# Reshaping a nanobody for a Manduca sexta protein

The target is a lipocalin/cytosolic fatty-acid binding domain-containing protein from Manduca sexta.

Target sequence: MAFLGKEYKLVKHENYDEFLKSLGLPNERVQEMLKNDETEKLVKNGDTYTFYYNSPSDKREVTFTPGLEFVEFVEEGEPIKSTYTIDGNTVHQVSSGSDRVANFTREYDGDNLVVTMTCDKWDGVARAYYKA

Starting nanobody, numbered sequentially along the chain: QVQLQESGGGLVQAGGSLRLSCAASGNIPKIKAVGWYRQAPGKERELVAGISSSGNTYYADSVKGRFTISRDNAKNTVYLQMNSLKPEDTAVYYCAVNPKRRTLSAGIIDYWGQGTQVTVSS

Every structure and binding outcome here is a computer prediction, not a measurement.

## CDR2 and the far end of CDR3

Round 1 tries T57S+Y58Q+I108Y, and the variant is predicted to perform far worse than the starting design, which remains the running best. Originally, binder Y58 lies against target V71, F73, P79 and K81, binder I108 rests on target T48, T63 and F64, and binder T57 hardly participates. The variant has no reliable pose. Losing the ring at 58 or adding bulk at 108 could be responsible.

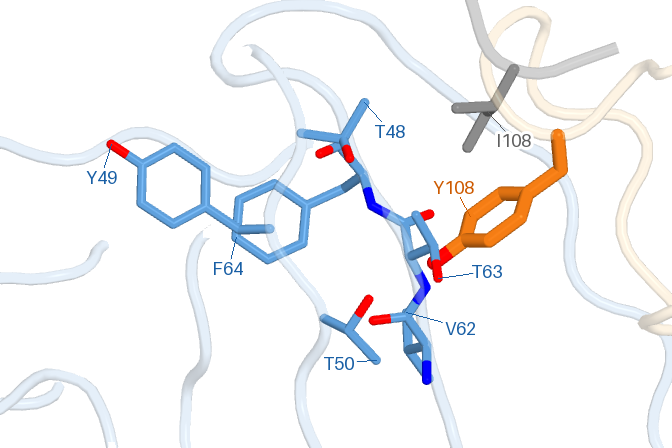
I108Y laid onto the earlier pose near target T48, T63 and F64, with the old side chain gray, the new one orange and target residues blue. These views use one predicted model apiece and draw its polar contacts as dashes; the text counts only contacts that most of the models share.

Round 2 makes the single swap G50I, and the computed consequence for complex formation is a loss. Binder G50 just grazes target F73, and the isoleucine version cannot be placed with confidence. Glycine has no side chain, so it may be leaving room that the target's ring needs.

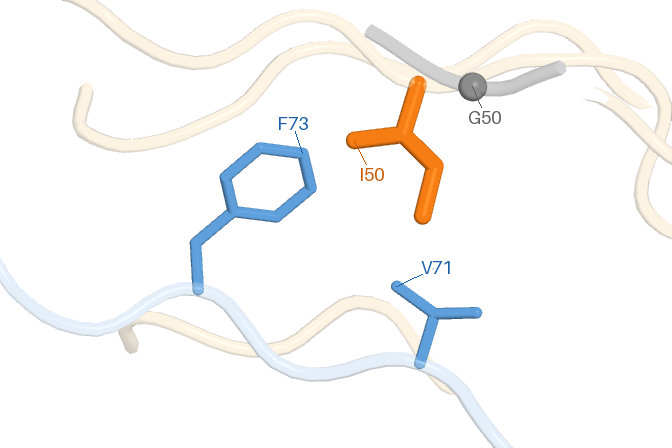
G50I beside target V71 and F73.

## Along target residues 70 to 73

Round 3 brings T103S+S105N, which seems, in the model, to bind about as strongly as the running best. Binder position 103 still meets target F70 and E72, and 105 still leans on F70. Both sites appear to tolerate another small polar residue, but the pair is not kept.

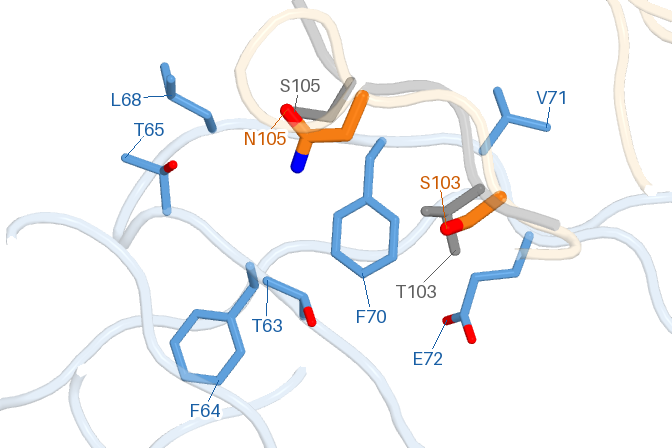
T103S+S105N near target T63, F70 and E72.

In round 4, A33T+Y58L+G107S shows a decline in predicted affinity. Beforehand, binder A33 touches target F73, and binder G107 skims target T65 and L68. No dependable pose emerges afterwards. Leucine keeps position 58 hydrophobic but may not replace tyrosine's broad, flat face, though either of the other swaps could also matter.

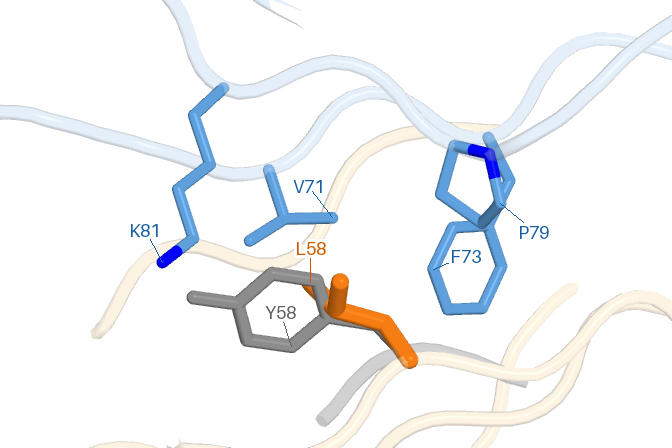
Y58L with target V71, F73, P79 and K81.

With S52D+Y58L+L104I in round 5, the binder is expected to underperform the running best by a wide margin. All three original side chains touch target F73, and binder L104 also forms a backbone hydrogen bond with target V71. The variant finds no convincing placement. Reshaping the ring's surroundings while adding a charge is plausibly costly, but no one swap can be blamed.

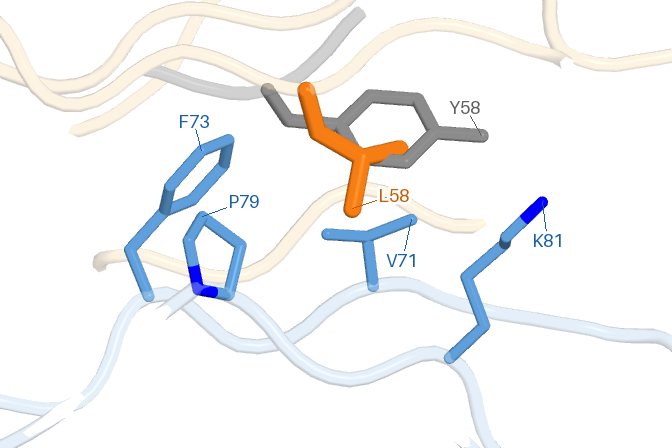
Y58L among target V71, F73, P79 and K81.

Round 6 tests S52V alone, and it performs far worse than the running best in the prediction. Binder S52 sits against target F73, whereas the valine variant's pose is uncertain. A greasy residue sounds like a natural partner for phenylalanine, but the space may be too tight for a branched side chain.

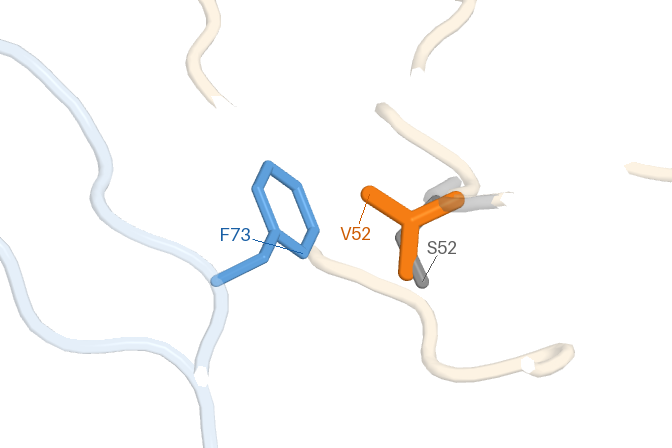
S52V next to target F73.

## Around target T63 and P79

Round 7 tries I108A, and the modelled effect on complex formation is a gain, making this the running best. Isoleucine reaches target T48, T63 and F64, while alanine touches only T63. The shorter side chain may let CDR3 settle more comfortably against this strand, which would also fit the result with tyrosine in round 1.

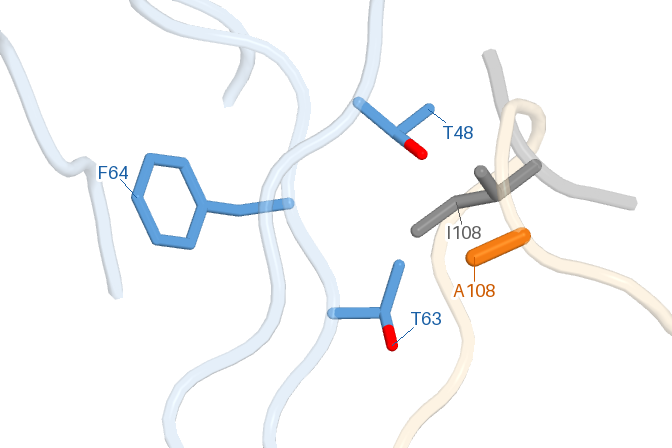
I108A facing target T48, T63 and F64.

Round 8 adds N56I+S105N+G107N, which appears in the model to bind more strongly than the running best, so all three carry forward. Binder I56 trades a hydrogen bond to the backbone of target V74 for hydrophobic contact with F73 and P79. Binder N105 stays on target F70 and hydrogen-bonds to the T63 backbone, while binder N107 bonds to target T65. Elsewhere, binder R102 gains a salt bridge to target D58. Each new side chain suits its neighbors chemically, but their contributions cannot be separated.

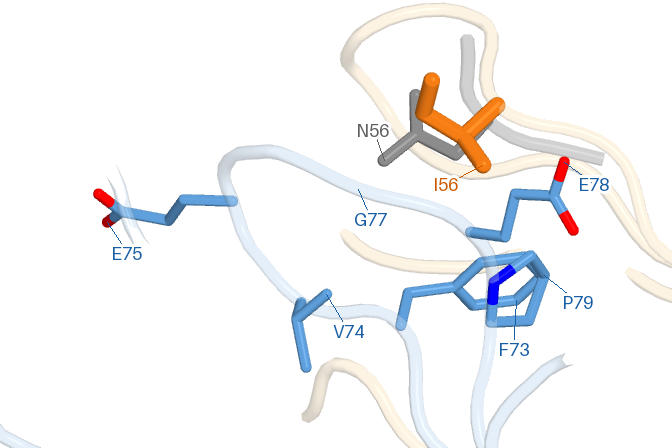
N56I near target F73, V74 and P79.

## Target E61 and the rim around F73

In round 9, T57I+K100R+T103S leaves predicted affinity about level and is set aside. Binder K100 has no stable partner, whereas arginine forms a salt bridge with target E61. Positions 57 and 103 keep their contacts, binder I56 reaches target E78, and binder R101 hydrogen-bonds to target T63. The new polar contacts may do little more than replace interactions with water.

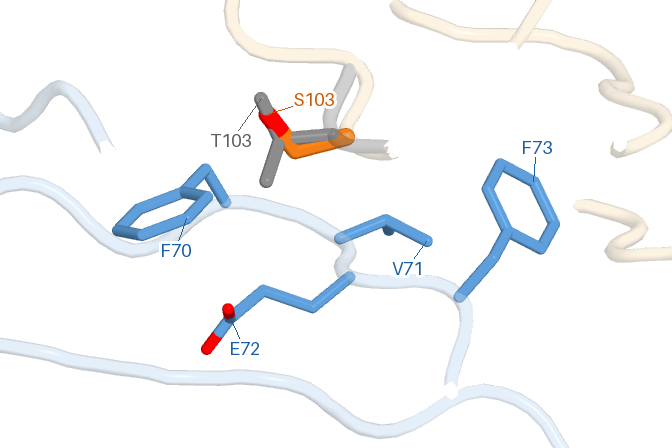
T103S alongside target F70, V71, E72 and F73.

The binder with R101Y, in round 10, is predicted to underperform the running best. Arginine lies against target E61 and forms a salt bridge with it; tyrosine keeps the contact but offers a neutral hydrogen bond. Binder R102 also loses its bridge to target D58 and its contact with the like-charged target R60. The lost bridges need not be the cause, since a rigid ring may simply suit this loop poorly.

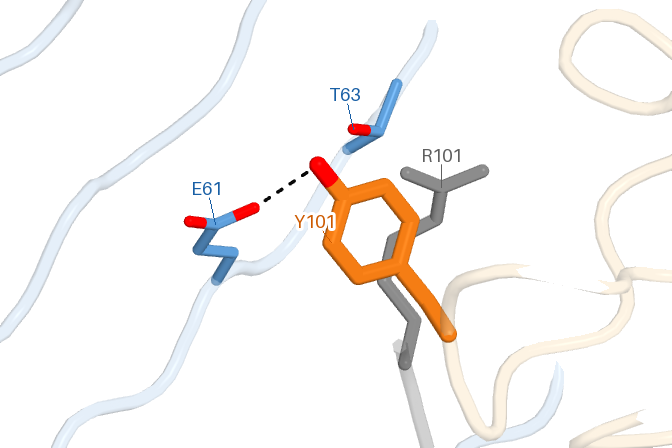
R101Y beside target E61 and T63.

Round 11 combines A33S+I51R+R101G, which is computed to perform on par with the running best and is not kept. Binder S33 preserves alanine's contact with target F73, and position 51 stays peripheral. Glycine at 101 gives up the salt bridge to target E61, suggesting that it is dispensable unless the other swaps compensate.

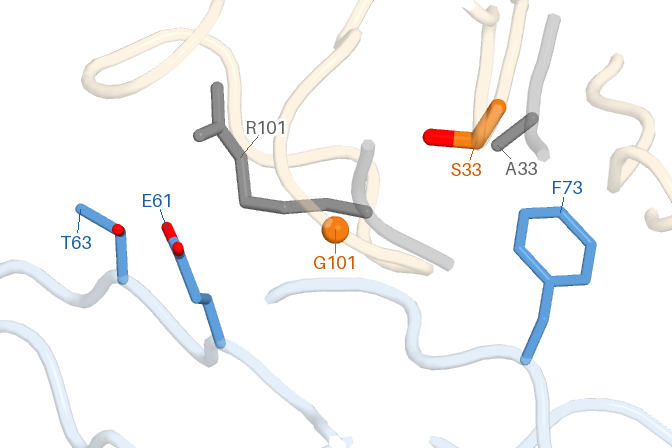
R101G+A33S with target E61, T63 and F73.

For I51E+S52N+I56L in round 12, the predicted consequence for complex formation is a large loss. Binder E51 remains peripheral and N52 still meets target F73. However, binder L56 only brushes target F73, V74 and G77, giving up isoleucine's fit against F73 and P79, and binder R101 lets go of target E61. Extra bulk at 52 or altered branching at 56 may unseat CDR2.

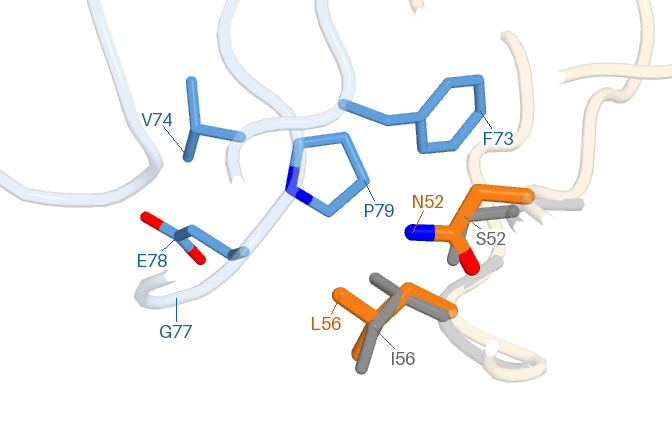
I56L+S52N near target F73, V74, G77 and P79.

## CDR3 and its surroundings

Round 13 tries K100R+T103S, and the modelled variant seems to bind about as strongly as the running best, which stays in place. Binder R100 again bridges to target E61, and binder S103 holds threonine's contacts. Binder R101 trades packing against target E61 for a hydrogen bond to T63, while binder R102 slips off target R60. Contacts seem to shuffle without net benefit.

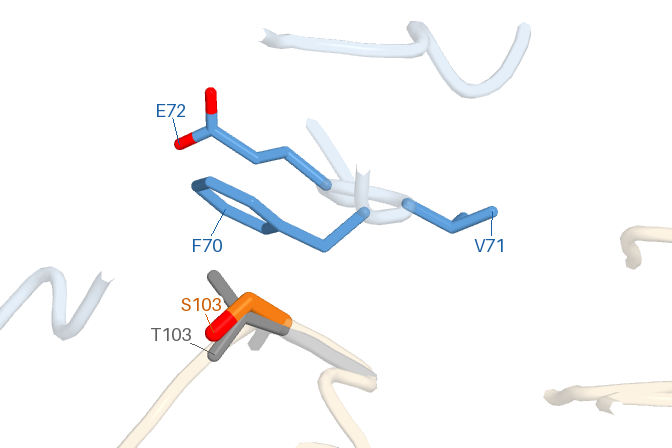
T103S against target F70, V71 and E72.

Round 14 isolates K100R, with no real departure in predicted affinity, so lysine stays. This time neither residue holds a lasting contact with the target, which suggests the earlier arginine bridge is easily made and broken.

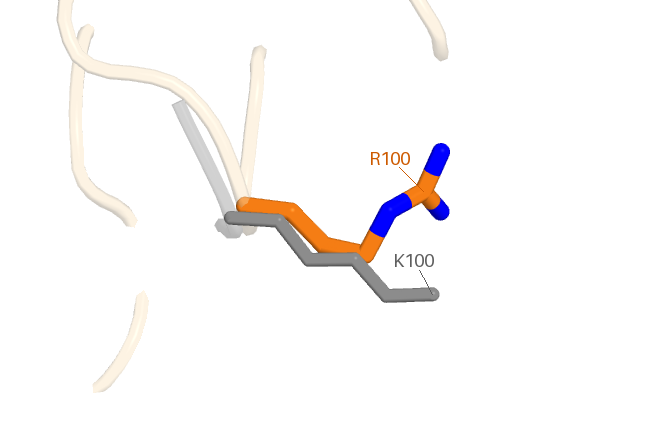
K100R, with no target residue close enough to draw.

In round 15, the binder with T57I+N98D+T103S is predicted to outbind the running best and replaces it. Position 57 still only skims target F73 and P79, 98 has no stable partner, and 103 stays on target F70 and E72. Binder R101 now rests on target T63, while binder R102 leaves both target D58 and the potentially repulsive R60. Comparison with round 9 hints at N98D, perhaps acting through loop shape, but that swap is not tested alone.

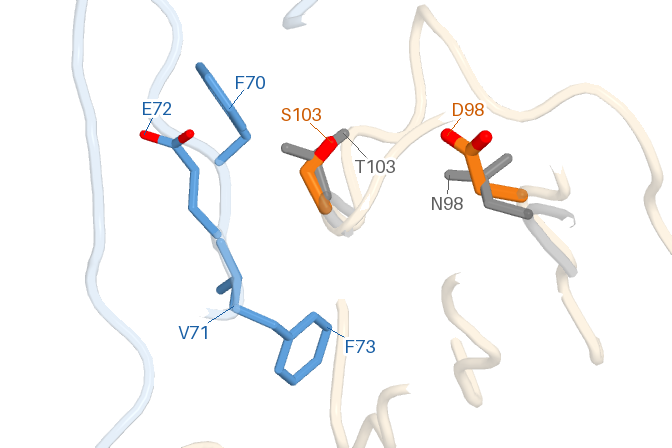
T103S+N98D with target F70, V71, E72 and F73.

Round 16 introduces V34T+P99T, which is predicted to perform better than the running best and is kept. Neither binder position contacts the target consistently, before or after, so the contacts do not explain the gain. Replacing proline frees the backbone, which might help CDR3 adjust.

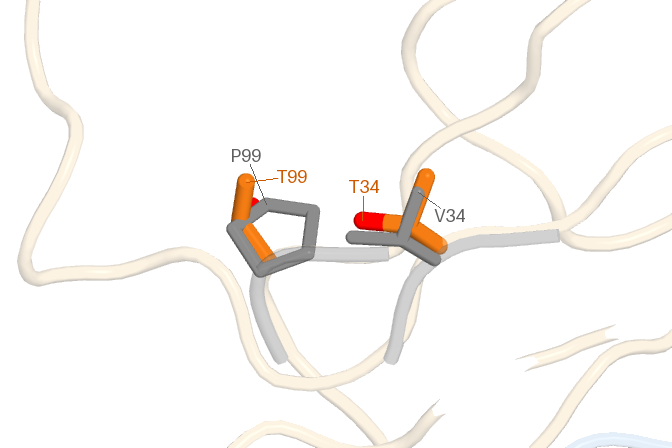
V34T+P99T, with no target residue near enough to show.

## The whole interface

The overall best design comes from round 16 and carries V34T+N56I+T57I+N98D+P99T+T103S+S105N+G107N+I108A. It has a confidently modelled interface and is predicted to bind far better than the start.

Final sequence: QVQLQESGGGLVQAGGSLRLSCAASGNIPKIKATGWYRQAPGKERELVAGISSSGIIYYADSVKGRFTISRDNAKNTVYLQMNSLKPEDTAVYYCAVDTKRRSLNANAIDYWGQGTQVTVSS

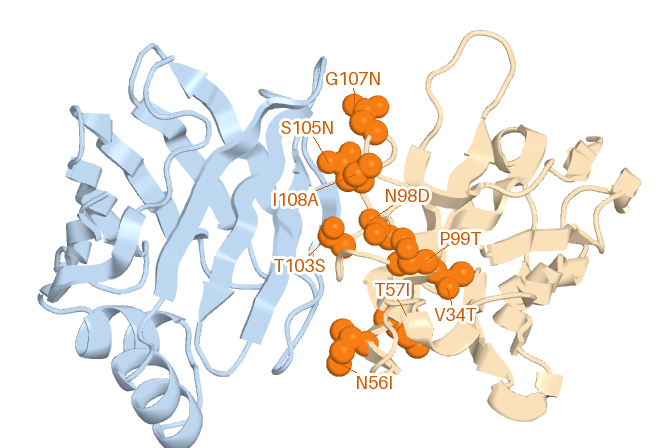
The final complex, with the target pale blue, the binder pale orange and side chains that differ from the start as orange spheres.

The predictions favor a binder that fits closely around target F73 and its neighbors V71 and P79. That means small residues at binder 33, 50 and 52, with hydrophobic support from L47, I56, Y58 and L104. Binder R102 and L104 anchor CDR3 through backbone hydrogen bonds to target F73 and V71.

Toward target F70, T63 and T65, the favored pattern is serine or threonine at binder 103, hydrogen-bonding asparagines at 105 and 107, and alanine at 108. The asparagines improve the prediction as part of a group, as do the swaps at 34, 57, 98 and 99.

The predictions argue against enlarging binder G50 or S52, putting tyrosine at 101 or keeping bulk at 108. Replacing Y58 also looks risky, though that evidence comes only from combined swaps. Extra salt bridges to target E61 bring no computed advantage, so preserving the fit around F73 comes first.